The starting design is a helical minibinder of 88 residues, set against a bacterial amidase at a site made mostly of loops.

Target sequence: MQTIAYNRDAAVAYAKKWAFHRNPRYYNFDKVGGDCTNFVSQCIYAGCHVMNYTKDTGWYYSSPSNRAAGWSGVPYLYQFLISNRGIGPYASEVPQSMAEPGDIIQLGRYNGVWYHSLLITEKTDLDLLIATHTQDASGRPLSDYIRDQTRFLHIEGARQ

Starting binder sequence: QSLDEYKEMIRSMPLPEFIDFMVELDEEYDFEKIKPLLKDYLKRELGEELFEKYEKKVKEEGAKNLEEMFNVYFRVVEEEHARRKRNQ

Modelled complex:
Amino acid sequence: MQTIAYNRDAAVAYAKKWAFHRNPRYYNFDKVGGDCTNFVSQCIYAGCHVMNYTKDTGWYYSSPSNRAAGWSGVPYLYQFLISNRGIGPYASEVPQSMAEPGDIIQLGRYNGVWYHSLLITEKTDLDLLIATHTQDASGRPLSDYIRDQTRFLHIEGARQ
Amino acid sequence: QSLDEYKEMIRSMPLPEFIDFMVELDEEYDFEKIKPLLKDYLKRELGEELFEKYEKKVKEEGAKNLEEMFNVYFRVVEEEHARRKRNQ
């Protein structure tokens, strides 16, 4: 098993290309709970091109009915990225100051419900700019979001 | 290449390659111009009976762009798989 670099520029380019559209390679989940994590997973995939096909607990998309919870669900993407010791991308939770373009932001309530995933497209002196689906955004500042909690997932790389 | 030449080229494409190709064409051509390529390919993938079901759903849902029409295709395929499992 070999570690490969996460291509942050490719992830950001994908995010900018698809922020206001839906890639026909993937099902559009806007009407069935939201598309934000599906979109973010596509961005990560553009940066590593490796899925983890462990049934149910992996991170993969083969079809609308054959995908991991981690591919399209906010808390499940977190759990996969933080705990992955195998094939595919992996991440560490970091302070905002350590987050970089291509990394993931998740928004939560103080009651423990995590409900939104965002892809960082740019880091400025004062803010992070993001892309996401549902509601679609590109270049939107993190500071525009109302939330109780925020976490930052720094993608360290991927294994293949 | 002309759109007629594309019809021959797509005959042998696996579905993922075809989707990526149609995305590229949609960036270059108006969707109404490339829609016949999409329908020709999907008819071969589905066969005549399922393609008629596909066309009916496209009309009912008002699917009008590349992404929406592929999403209808995926639902038709998923429903047919479910039907076959029930008929086991």
């Amino acid at each position: 098993m070999q570690t490969i670099a996460y291509n942050r520029d490719a992830a950001v380019a994908y995010a900018k290309k698809w922020a206001f559209h839906r890639n026909p390679r993937y099902y559009n989940f806007d009407k069935v709970g939201g598309d934000c994590t599906n979109f973010v997973s596509q961005c990560i995939y553009a940066g590593c091109h490796v899925m983890n096909y462990t049934k149910d607990t992996g991170w993969y998309y083969s079809s609308p009915s054959n995908r991991a919870a981690g591919w399209s669900g906010v808390p499940y993407l977190y759990q996969f990225l933080i705990s992955n010791r195998g094939i595919g991308p992996y991440a560490s939770e970091v302070p905002q100051s350590m987050a970089e373009p291509g990394d993931i932001i998740q928004l939560g309530r103080y009651n423990g419900v995590w409900y939104h995933s965002l892809l960082i497209t740019e880091k400025t002196d004062l803010d992070l700019l993001i892309a996401t689906h549902t509601q679609d955004a590109s270049g939107r500042p993190l500071s525009d979001y109302i939330r109780d909690q925020t976490r930052f997932l720094h993608i360290e790389g991927a294994r293949q | 290449q002309s759109l007629d030449e594309y019809k021959e080229m797509i005959r042998s494409m696996p579905l993922p390659e075809f989707i990526d190709f149609m995305v590229e064409l949609d960036e270059e051509y108006d969707f109404e111009k490339i829609k016949p390529l999409l329908k020709d390919y999907l008819k071969r993938e589905l066969g005549e009976e399922l393609f008629e079901k596909y066309e009916k759903k496209v009309k009912e849902e008002g699917a009008k762009n590349l992404e929406e029409m592929f999403n209808v295709y995926f639902r038709v395929v998923e429903e047919e798989h479910a039907r076959r499992k029930r008929n086991q």

All structures and binding effects described here are computed, and none is an experimental measurement.

On the binder's helix 2, I19 lies against target P24 and R25, and V23 against target W18 and P24, while D20 and E27 form salt bridges with target R25 and K17, respectively. On helix 5, L66 and F70 close around target P24, and E67 rests on target R22 and hydrogen-bonds to N28. Binder N71 and R75 both lean on target Y27, the asparagine bonding to the N28 backbone and the arginine to Y27 itself. Farther along, binder E78 hydrogen-bonds to target S65.

Each round makes substitutions in the parent, the best design so far.

## Round 1: I19V and N71Q

Together, I19V and N71Q are disfavored by the calculation. The variant has no reliable placement, so its contacts cannot be read. Valine may cover less of target P24 and R25, or the longer glutamine may fit poorly beside N28.

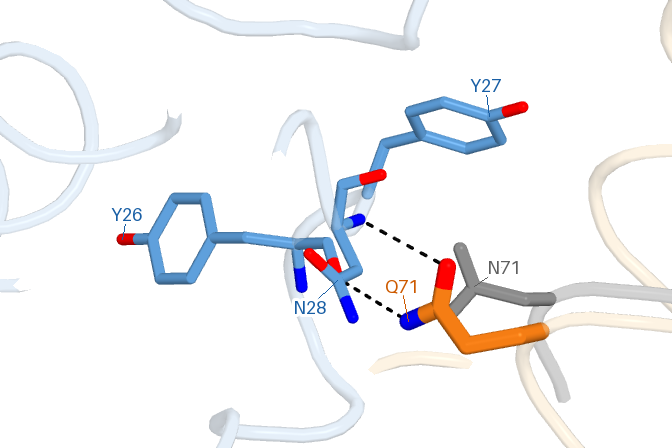
N71Q beside target Y26, Y27 and N28, with the old side chain gray, the new one orange and target residues blue. The close-ups each come from a single predicted structure, whose polar contacts are dashed; the text counts only contacts that most of the models share.

## Round 2: V23I and E78Y

The pair V23I and E78Y is expected to hurt badly, and the binder's position becomes uncertain. Isoleucine adds bulk against target W18 and P24, while tyrosine puts a ring where a carboxylate bonded to target S65. Either could be responsible.

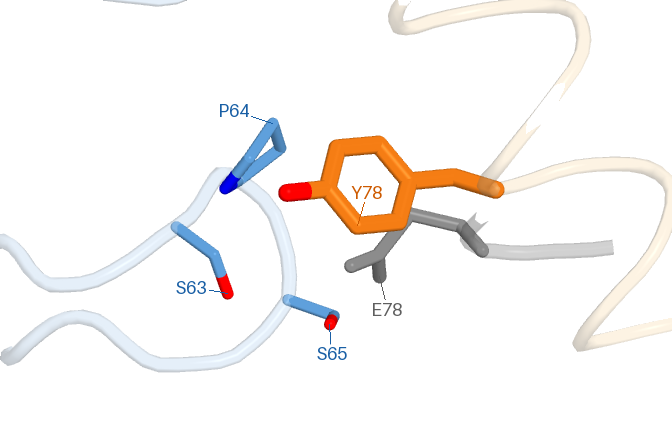
E78Y near target S63, P64 and S65.

## Round 3: V23L and E67H

With V23L and E67H, the modelled interface deteriorates sharply, leaving no trustworthy arrangement. Both enlargements of V23 accompany large losses, which suggests limited room by target W18 and P24. Neither comes alone, however, and here histidine may disturb the contacts with target R22 and N28.

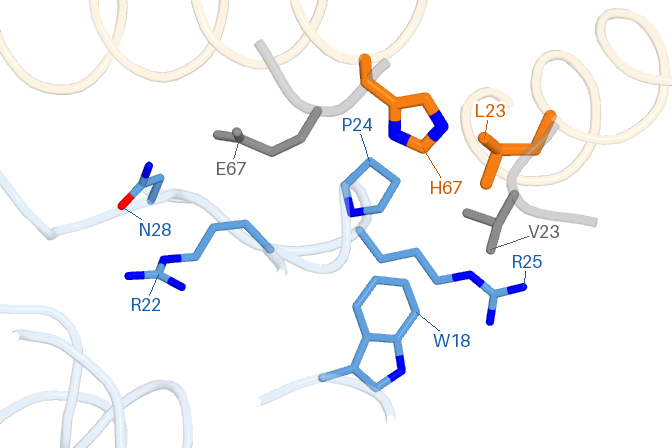
E67H and V23L with target W18, R22, P24, R25 and N28.

## Round 4: N71I and R75S

Combining N71I with R75S is strongly disfavored, and the model cannot seat the binder with confidence. The isoleucine side chain cannot hydrogen-bond to the target N28 backbone, and serine is probably too short to cover target Y27 as arginine does.

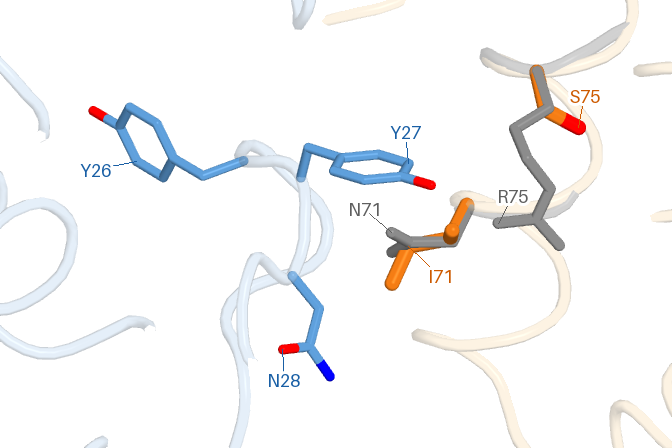
N71I and R75S laid onto the parent's pose, by target Y26, Y27 and N28.

## Round 5: E27D and E67Q

E27D and E67Q leave the prediction essentially unchanged, and the parent stays. The shorter D27 loses the salt bridge to target K17. Binder Q67 lies against target R22 and P24 without bonding to N28, and binder E78 gains a hydrogen bond to target S63. The lost interactions may be dispensable, or gains and losses may cancel.

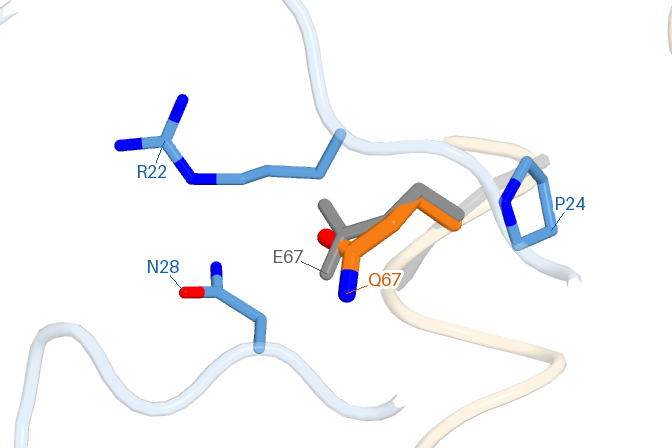
E67Q beside target R22, P24 and N28.

## Round 6: E24D

On its own, E24D is expected to hurt greatly. Binder E24 has no persistent contact with the target, yet shortening it leaves no dependable model of the complex. The contacts do not explain this result.

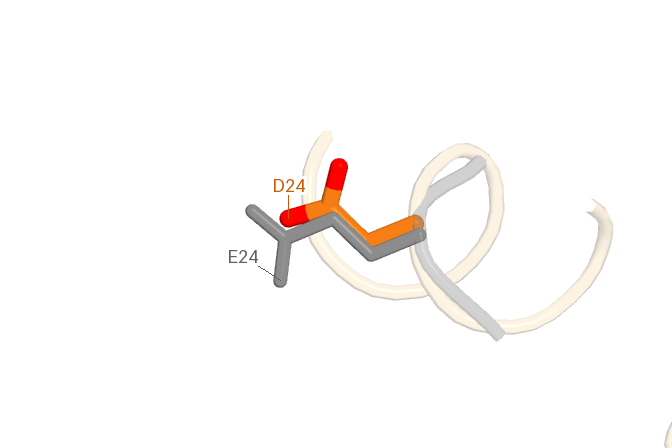
E24D laid onto the parent's pose, with no target residue near enough to draw.

## Round 7: E67G and N71Q

When E67G is paired with N71Q, the modelled interface deteriorates, and its geometry is unresolved. Glycine removes the side chain that met target R22 and N28 and tends to loosen helices, but its effect cannot be separated from that of N71Q.

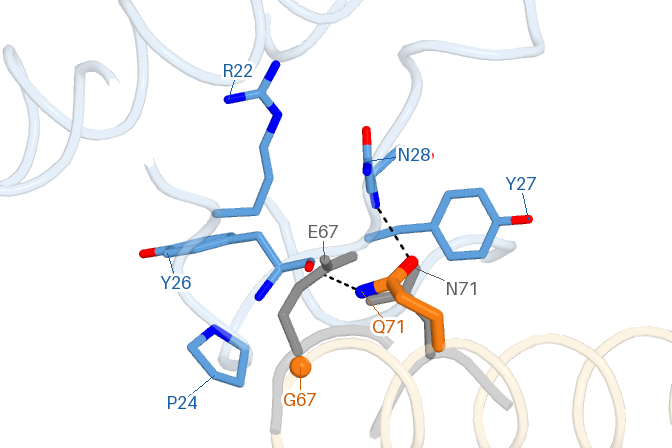
N71Q and E67G with target R22, P24, Y26, Y27 and N28.

## Round 8: E67D

The single substitution E67D is heavily disfavored, with no convincing placement on the target. The charge is the same, so geometry is the likely issue. Aspartate may hold its carboxylate in the interface without reaching target N28, and it is also a poorer helix former than glutamate.

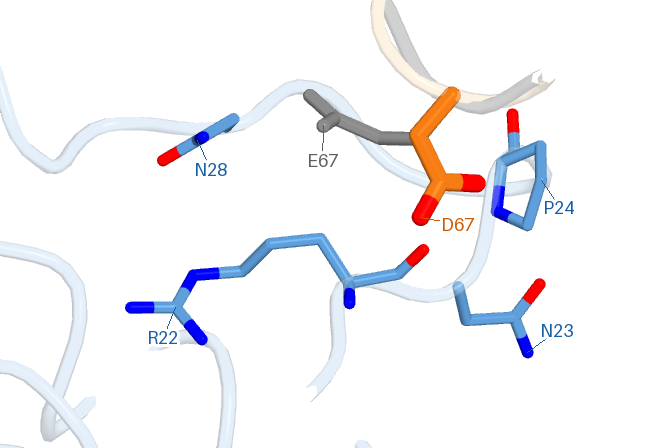
E67D laid onto the parent's pose, near target R22, N23, P24 and N28.

## Round 9: R75K

With R75K, the modelled interface deteriorates severely, and no clear binding mode emerges. Lysine keeps the charge but lacks arginine's flat guanidinium group, so positive charge alone appears insufficient beside target Y27.

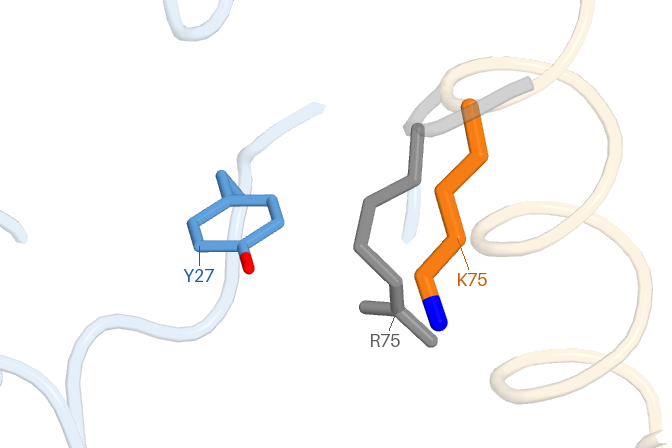
R75K next to target Y27.

## Round 10: E67A

The single substitution E67A is strongly favored, and this variant becomes the parent. Alanine still touches target R22 but gives up the hydrogen bond to N28. Binder E78 gains a bond to target S63, although that also appears in round 5 without a net benefit.

Plausibly, alanine supports the helix and keeps the packing without the cost of stripping water from a polar group. Aspartate, glutamine and histidine would still pay some of that cost, and glycine offers neither a methyl group nor helix stability.

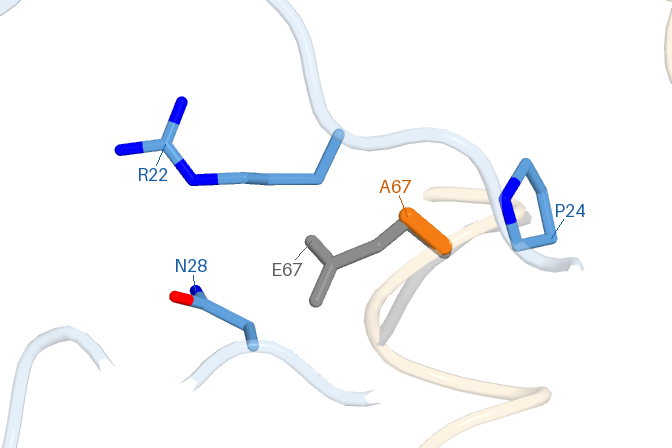
E67A beside target R22, P24 and N28.

## Round 11: N71Q

Made alone on the new parent, N71Q is expected to hurt considerably. Glutamine bonds to the backbone of target Y26 as well as N28 and lies against Y27 and N28, but binder A67 loses touch with target R22. The longer side chain may nudge the helix out of position, so extra hydrogen bonds need not mean a better fit.

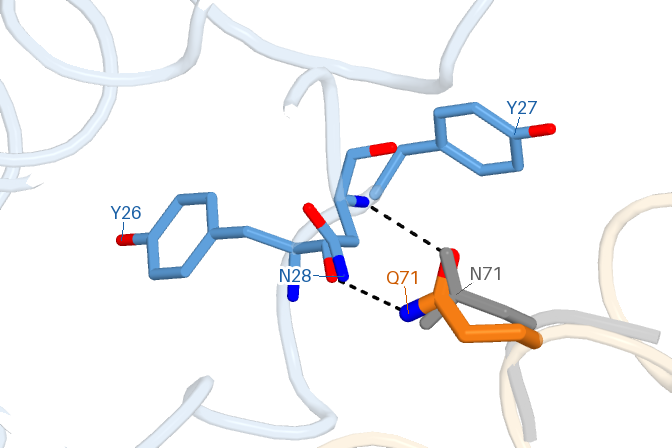
N71Q against target Y26, Y27 and N28.

## Round 12: N71I

N71I by itself is strongly disfavored, and the complex cannot be modelled reliably. The loss therefore does not require the R75S that accompanies it in round 4. A branched hydrocarbon probably leaves the target N28 backbone without its polar partner.

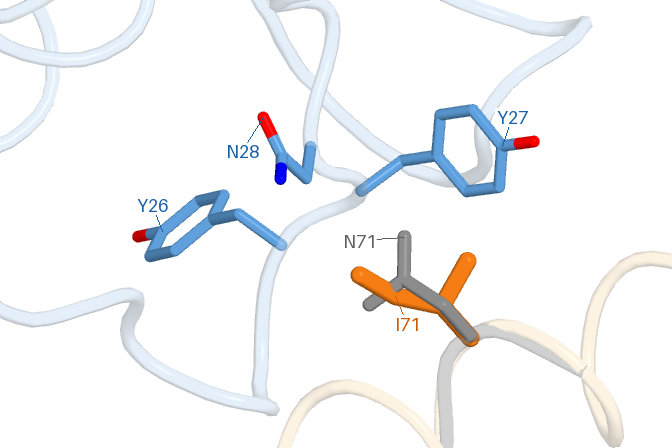
N71I laid onto the parent's pose, by target Y26, Y27 and N28.

## Round 13: E78L

With E78L, the modelled interface deteriorates markedly. In the parent, the glutamate rests on target P64 and hydrogen-bonds to S63 and S65, including the S65 backbone. Leucine touches P64 and S65 but makes none of those bonds, and a new contact between binder F74 and target Y27 does not compensate. This loop seems to need a polar partner.

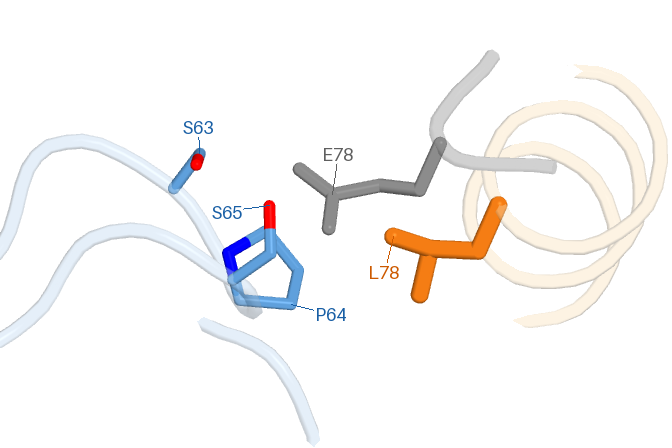
E78L near target S63, P64 and S65.

## Round 14: F70M and R75D

Together, F70M and R75D are expected to help, and both join A67 in the parent. Methionine keeps the contact with target P24, and aspartate, like arginine, both touches and hydrogen-bonds to target Y27. Binder F74 now reaches Y27 too, while binder E78 loses its bond to the target S65 backbone.

A tyrosine hydroxyl can donate or accept a hydrogen bond, so placement may matter more than charge at position 75. Flexible methionine may also settle more easily around the proline, but neither substitution can be credited alone.

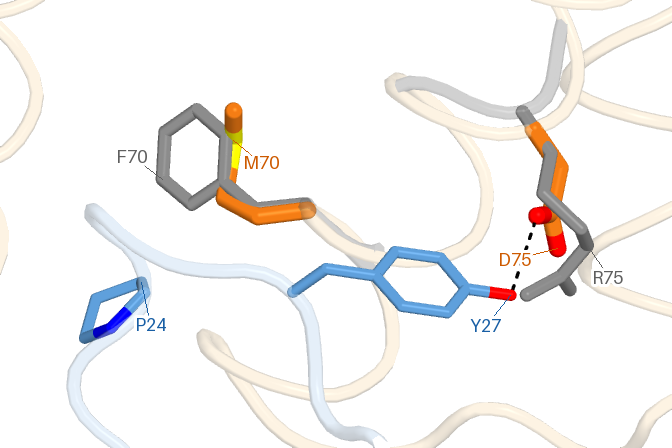
R75D and F70M with target P24 and Y27.

## Round 15: N71Q and F74Y

Adding N71Q and F74Y is about neutral in the calculation, and the pair is not kept. Binder Y74 preserves the ring's contacts with target Y27 and P64 and adds hydrogen bonds to the backbone of target P24 and R25. Binder Q71 again reaches the target Y26 backbone, but A67 loses its packing against target R22, as does D75 against target Y27. A gain from tyrosine could be masking a cost from glutamine.

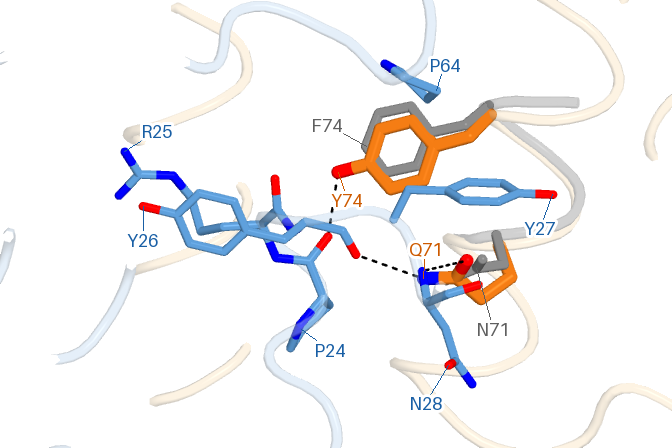
F74Y and N71Q among target P24, R25, Y26, Y27, N28 and P64.

## Round 16: F74Y and H81K

F74Y with H81K is favored by the calculation, and both are carried forward. The tyrosine again bonds to the backbone of target P24 and R25 while its ring lies against Y27 and P64. Binder K81 only grazes target S63 and S65, where histidine had no lasting contact, and binder E78 now rests on S65 and regains its backbone bond. The tyrosine hydroxyl is an attractive explanation, since it satisfies backbone groups that phenylalanine cannot, but lysine may contribute as well.

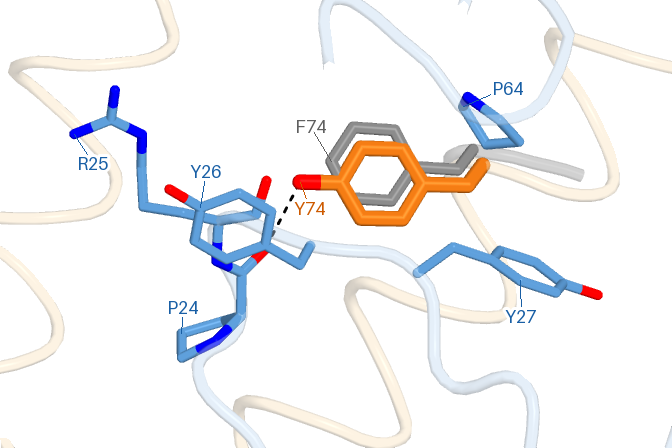
F74Y with target P24, R25, Y26, Y27 and P64.

## The best design

The round 16 variant, carrying E67A, F70M, F74Y, R75D and H81K, is the best of the series. It is strongly favored over the start, and its interface is predicted with confidence.

Final binder sequence: QSLDEYKEMIRSMPLPEFIDFMVELDEEYDFEKIKPLLKDYLKRELGEELFEKYEKKVKEEGAKNLAEMMNVYYDVVEEEKARRKRNQ

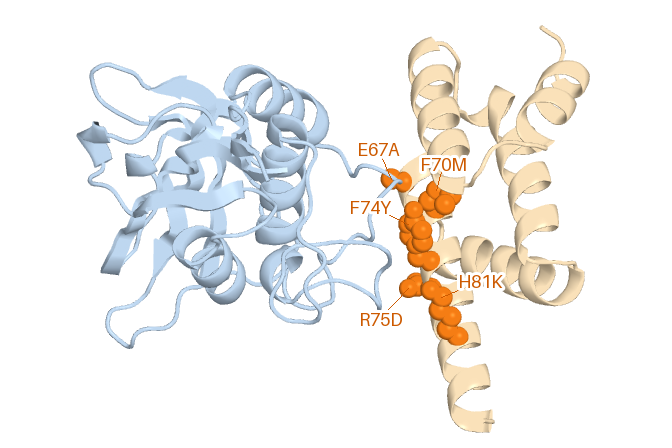
The whole final complex, with the target pale blue, the binder pale orange and side chains that differ from the start as orange spheres.

## What this target wants

The predictions favor a hydrophobic collar around target P24, supplied by binder I19, V23, L66 and M70. Beside it, binder P16 and D20 meet target R25, the aspartate through a salt bridge. The bridge from binder E27 to target K17 may matter less.

Along helix 5, they favor a small alanine at 67 against target R22, followed by well-placed polar groups. These are asparagine at 71 for the target N28 backbone, tyrosine at 74 for the target P24 and R25 backbone, a hydrogen-bonding partner at 75 for target Y27, and glutamate at 78 for the loop around target S65. The support for M70, Y74, D75 and K81 comes only from paired substitutions.

The calculation argues against aspartate at binder positions 24 and 67, glutamine or isoleucine at 71, lysine at 75, leucine at 78 and, less certainly, larger residues at 23. Several of these look conservative, but against these loops the length and shape of a side chain appear to matter as much as its chemical class.